How does a nanobody grip a largely helical surface where greasy side chains lie among charged ones? It has to cover the hydrophobic groups without stranding polar groups away from water or a partner. The target posing this problem is region 4 of Sigma-70 from Lachnospiraceae.

The target's sequence is: MEAFVEKGNLFLLYSGLLKEKQRQIYEYHILEDMSFTEIGLEMGITRQAAQAVFRKADEKLKFIEENLHLAEKWLSIRRCAEEIQNKARDAEIKALAGEIIHGI

The starting nanobody is: QVQLVESGGGLVQPGGSLRLSCAASGFRFMLFYMYWVRQPPGKGLEWVSGIDNSGRSTIYADSVEGRFTIIRDNDKKMVYLQMTSLKTEDTAVYYCAKGFGFGGLSRLSYEGQGTQVTVSS

Modelled complex:
């Protein structure tokens, strides 16, 4: 699957475990599609410094997922809820499955 | 920079129809679930509808189910809300919001000025 989608999912789940600068740079690059040059200009640092911070954040998110597997588990739950939403005839059951998928 | 620009509101009679649009820019649109929320006069925000990042899963508040349809176009980075059978209770400022699609971790982010919908005789 697209690497940005996978990285985005990890960031959503684990961003609270990143240091402030790591979180900010990761968000800029992955969620806002900023280049490391653009991030550097925004934050008053070099492109290389922004990229190095990003790499450390990326390694940390991967390490957390390798140990907690929350993204993997959520994707399994979402797939099950999608199947329920597609197969159910009852509007209330479809609505409950939709609430699971949308996290409401 | 993140932008959500709502449009398509207006004055309409009860039973009428409107189509709201939301133009998104400054973020990877395909990563986000998208939502419509509204603020009726003198009241807080209430959610109206949501759509997942693929466009295949939609949800609606009970008060709008069967009357409103949410649609997204990932190529154009657009979200739409097709409203029919409008009621005076639908009068509100409507906002487009982005959110993440994981269970209890979803957070809605509001960036736009909203668009006014007024349903009156």

All structures and binding outcomes here are computed, and none has been checked by experiment. Numbering runs sequentially along each chain, with no antibody scheme, and residues are the binder's unless assigned to the target. Each variant is built on the best design so far, the incumbent.

Does the G26→L, Y33→I variant show enhanced predicted affinity? G26 grazes target E32, while Y33 lies against target I101 and H102 and hydrogen-bonds to target R78 and the I101 backbone. No, it is diminished. L26 still only grazes, and I33 keeps just the packing on target H102. Losing the ring is the likelier cause, though neither mutation is isolated.

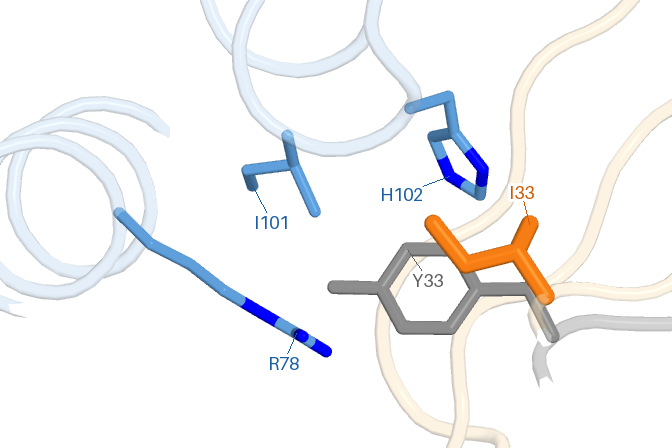
Y33→I beside target R78, I101 and H102, with the old side chain gray, the new one orange and target residues blue. Dashes in these pictures mark polar contacts in a single prediction; the discussion ignores those that don't recur across predictions.

Would L31→I with F100→E be a step backward? Binder L31 rests on target V5 and L31, and F100 on target L12. No, the prediction is more like standing still. I31 adds target F4, G8 and I30 to its contacts, while E100 scarcely reaches target L12, so a gain may offset a loss.

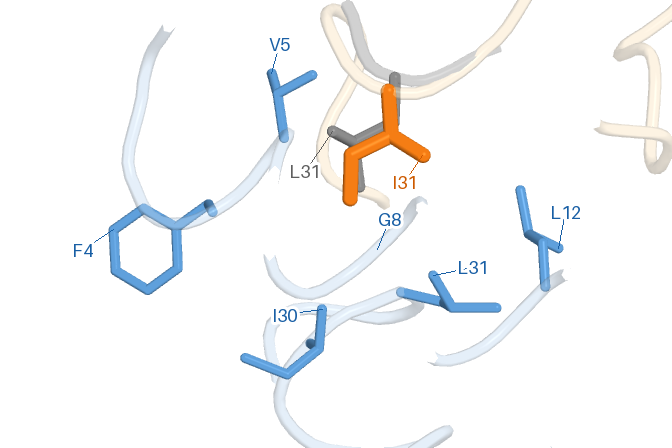
Binder L31→I among target F4, V5, G8, I30 and L31.

How does the R28→K, F32→R variant bind compared with the incumbent? R28 forms a salt bridge with target D33 and hydrogen-bonds to the target backbone at H29 and I30; F32 leans on target L31. It is predicted to bind more weakly. K28 keeps the salt bridge but loses those hydrogen bonds, and R32 only brushes the target. Either lysine's shorter reach or a charge beside leucines could be responsible.

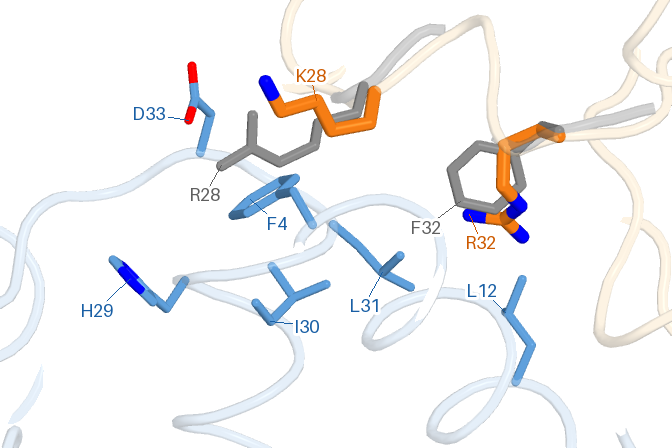
R28→K and F32→R near target H29, I30, L31 and D33.

Does Y33→F, which removes the hydroxyl bonded to target R78 and the I101 backbone, enhance predicted affinity? Yes, and this variant becomes the incumbent. F33 lies against target R78, I101 and H102 without hydrogen bonds. The ring seems to be the useful part, and a partly buried hydroxyl may not repay the cost of leaving water.

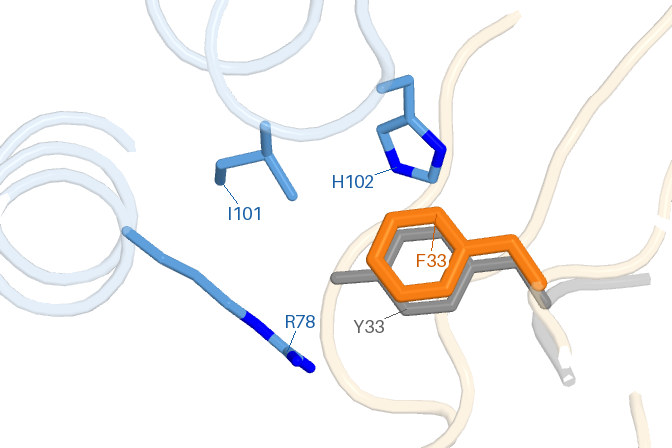
Y33→F beside target R78, I101 and H102.

Would I51→L with G101→E set the binder back? I51 makes only glancing contact with target H102, as does G101 with target L12. Yes, modelled binding worsens. Yet E101 gains a salt bridge with target R78, the T58 backbone bonds to target Q85, and L51 remains peripheral. These contacts do not explain the decline.

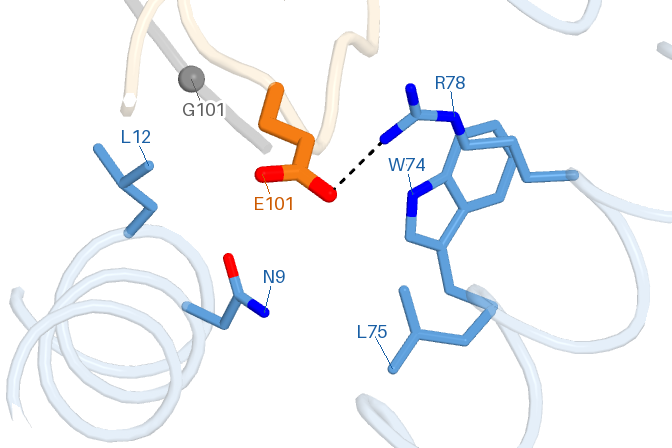
G101→E near target L12, W74, L75 and R78, with the old binder laid onto the new pose.

How does the N53→E, T58→P variant compare? N53 hydrogen-bonds to target R78, and T58 skims target Q85 and H102. It is predicted to bind far more tightly, and both mutations are carried forward. E53 forms a salt bridge with target R78, and Y35 settles against target H102, although S57 loses a hydrogen bond to that histidine. P58 hardly meets the target but may stiffen the backbone. Either mutation could account for the gain.

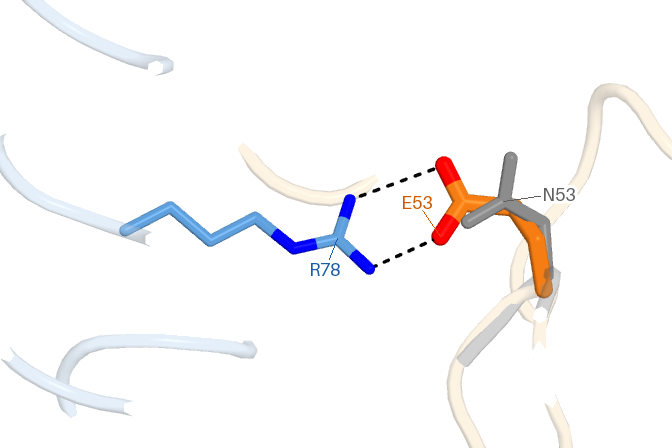
N53→E beside target R78.

Does G101→M, at a glycine that now brushes target W74 and I101, enhance affinity? No, predicted affinity is comparable, and glycine stays. M101 reaches target L75 and R78, but the extra packing may only repay the cost of ordering a flexible side chain.

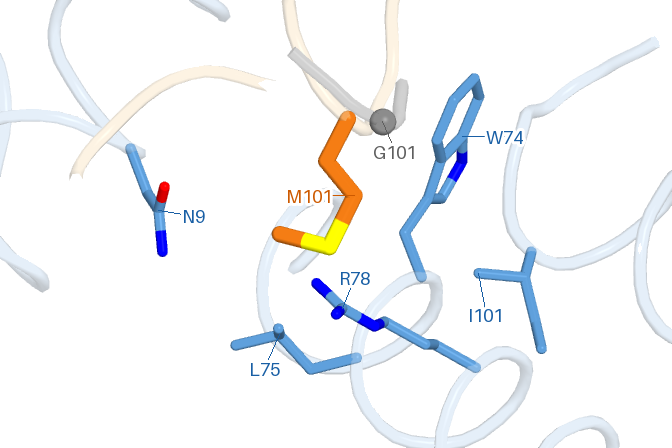
G101→M near target W74, L75, R78 and I101.

Would binder G103→P be a step backward, given that this glycine has no lasting contact with the target? Yes, predicted binding worsens greatly. P103 meets target W74, while L105 loses its hold on target I104. Proline restricts the backbone and may distort the third binding loop.

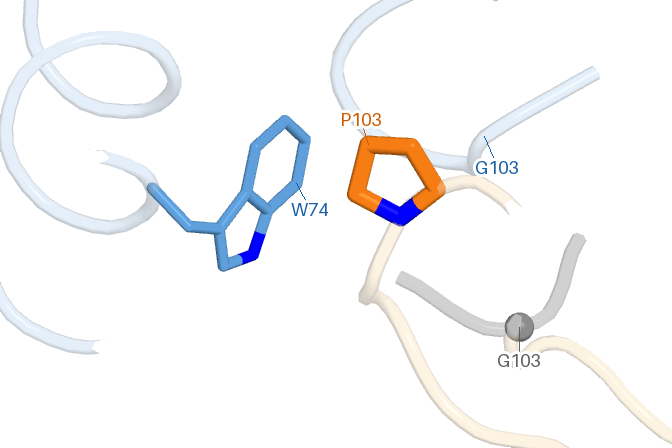
Binder G103→P near target W74 and G103, with the old binder laid onto the new pose.

How does the F32→V, I59→Y variant bind? F32 rests on target L31, and I59 nestles among target G98, E99, H102 and I104. It binds far more weakly in the model. V32 loses steady contact, while Y59 keeps its neighbors and adds a hydrogen bond to target E99. Y35 and L105 also lose packing on target H102 and I104, respectively. Too little bulk at 32, too much at 59, or both may be to blame.

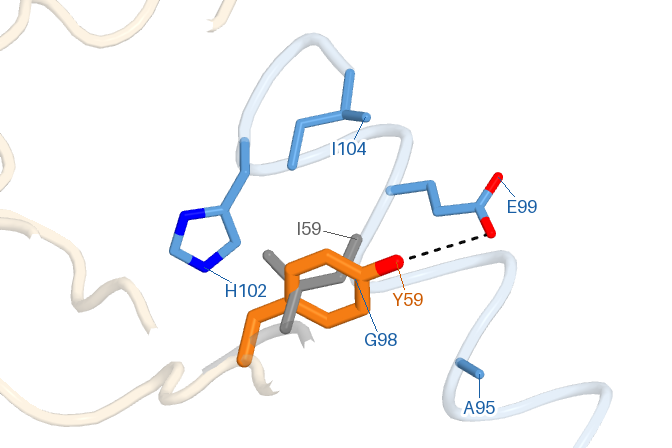
I59→Y among target G98, E99, H102 and I104.

Does F32→L with F100→T, replacing the rings on target L31 and L12 respectively, enhance affinity? No, computed affinity is comparable, so the incumbent stands. Both new side chains contact target L12, as does F102, and this shared coverage may make up for the rings.

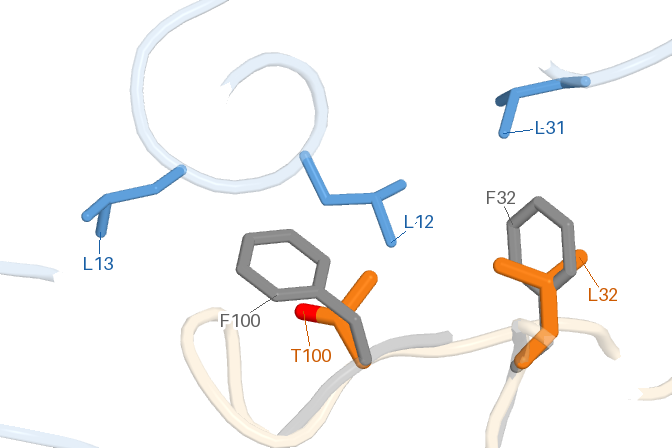
F100→T and F32→L near target L12, L13 and L31.

Would G26→H with E53→Q cost the binder ground? G26 lies at the fringe of target E32, and E53 pairs with the charge of target R78. No, predicted binding holds about level, and the incumbent stays. H26 remains marginal, and Q53 hydrogen-bonds to the arginine. This suggests that a charge at 53 is dispensable, and that P58 may have contributed to the earlier gain.

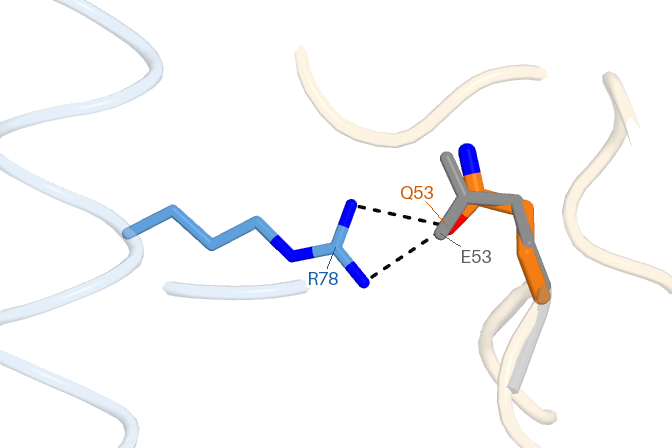
E53→Q beside target R78.

How does the reversal F33→Y fare, with the present ring lying on target R78, I101 and H102? It is expected to bind about as the incumbent does, so F33 is kept. The hydrogen bonds to target R78 and the I101 backbone return, while F102 loses its packing on target W74. Phenylalanine's earlier advantage apparently depends on the surrounding residues.

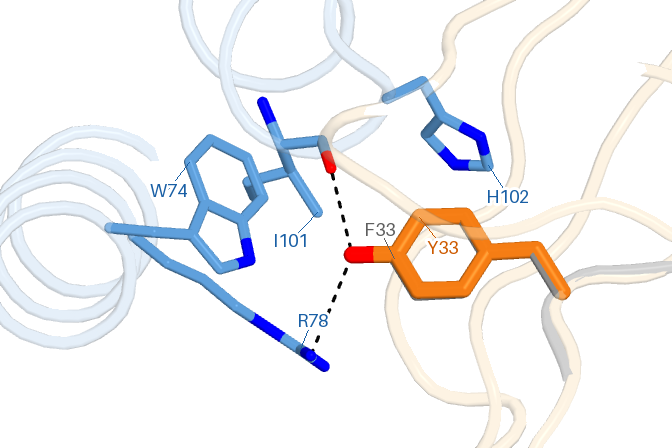
F33→Y near target W74, R78, I101 and H102.

Does G104→S, at a glycine that skims target H102 and G103, improve affinity? No, predicted affinity is diminished. S104 finds no steady partner. So small a change in contacts explains little, but the loop may need a conformation that glycine adopts more easily.

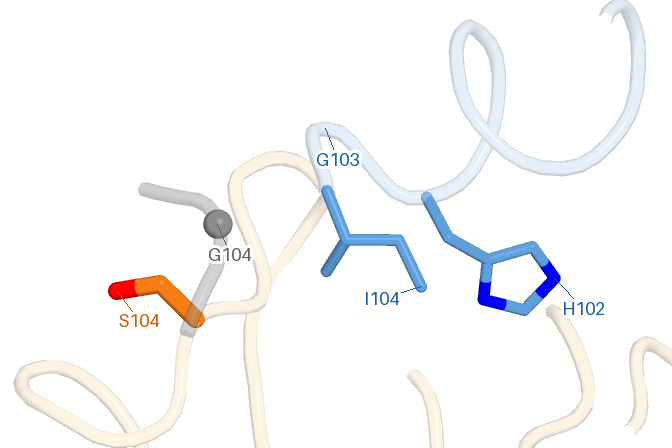
G104→S near target H102, G103 and I104.

Would I59→Q with G104→K be a setback? I59 sits against target G98, E99, H102 and I104, while G104 just reaches target H102 and G103. Yes, modelled binding worsens sharply. Q59 loses target E99 and I104, Y35 loses both its hydrogen bond and its packing with target H102, and K104 makes little contact. A polar residue at 59 and the loss of glycine are both plausible causes.

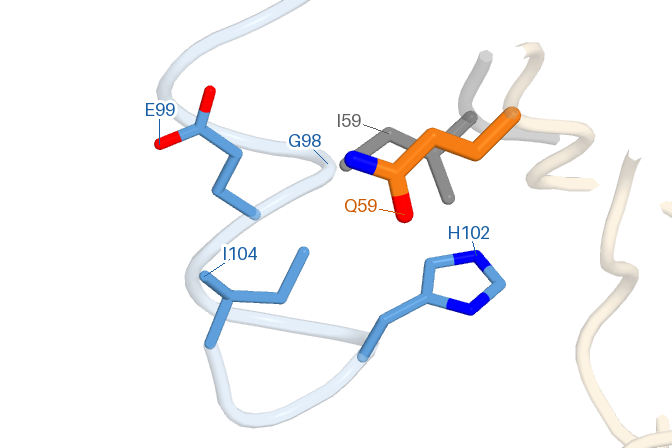
I59→Q among target G98, E99, H102 and I104.

How does I59→N, changing only that well-packed isoleucine, compare with the incumbent? It is predicted to bind far more weakly. N59 retains only target G98 and H102, Y35 again lets go of target H102, and L105 leaves target I104. The hydrophobic side chain at 59 seems to support its neighbors' contacts as well as its own.

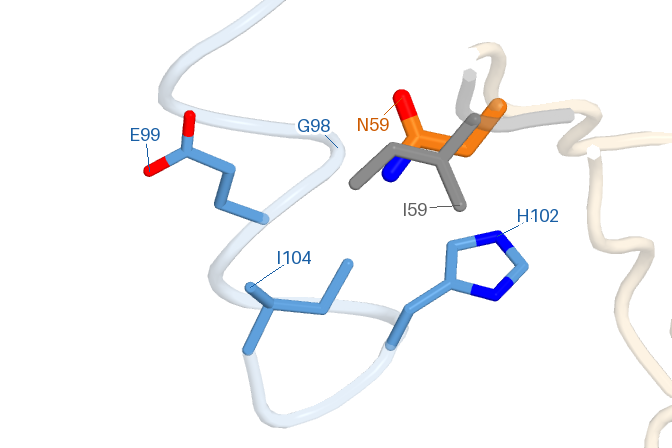
I59→N among target G98, E99, H102 and I104.

Does F100→L, replacing the ring on target L12, enhance affinity? No, predicted affinity falls. L100 only grazes that leucine. Lost packing is at most part of the explanation, since glutamate and threonine were tolerated here, although their accompanying mutations may have compensated.

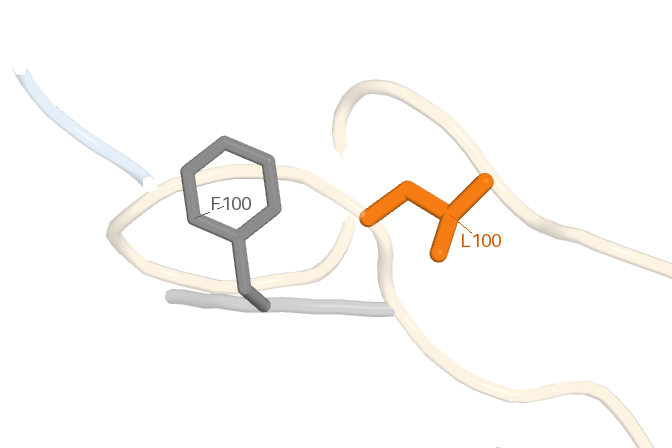
F100→L, with no target residue close enough to be drawn.

The best design overall carries Y33→F, N53→E and T58→P. It is predicted to bind far better than the starting nanobody, with moderate confidence in the modelled interface.

Its sequence is: QVQLVESGGGLVQPGGSLRLSCAASGFRFMLFFMYWVRQPPGKGLEWVSGIDESGRSPIYADSVEGRFTIIRDNDKKMVYLQMTSLKTEDTAVYYCAKGFGFGGLSRLSYEGQGTQVTVSS

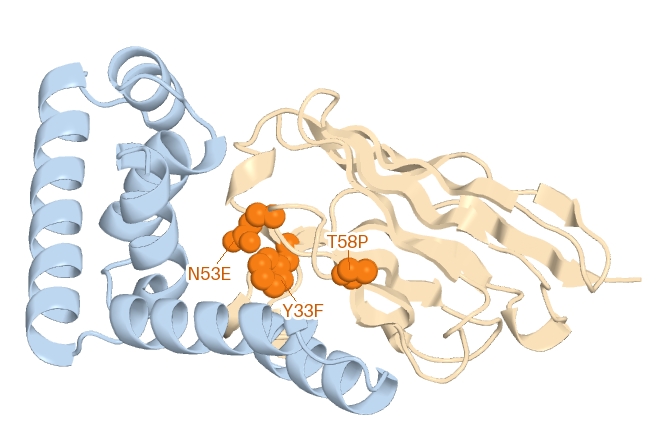
The final complex, with the target pale blue, the binder pale orange and side chains that differ from the start as orange spheres.

What does this target want from a binder? Around target I101, H102 and I104, the predictions favor an aromatic ring at 33 and hydrophobic isoleucine at 59, supported by Y35 and L105. Near target R78, they favor glutamate or glutamine at 53 alongside D52, tested only with proline at 58. Toward the target's other end, they favor keeping R28 against target D33 and the nearby backbone, with hydrophobic cover from 31, 32, 100 and 102, where some paired mutations are tolerated.

The predictions argue against polar side chains at 59, proline at 103, replacing G104, a lone swap to leucine at 100, and combining valine at 32 with tyrosine at 59. They also give no reason to enlarge G101, where added contacts bring no gain in predicted binding.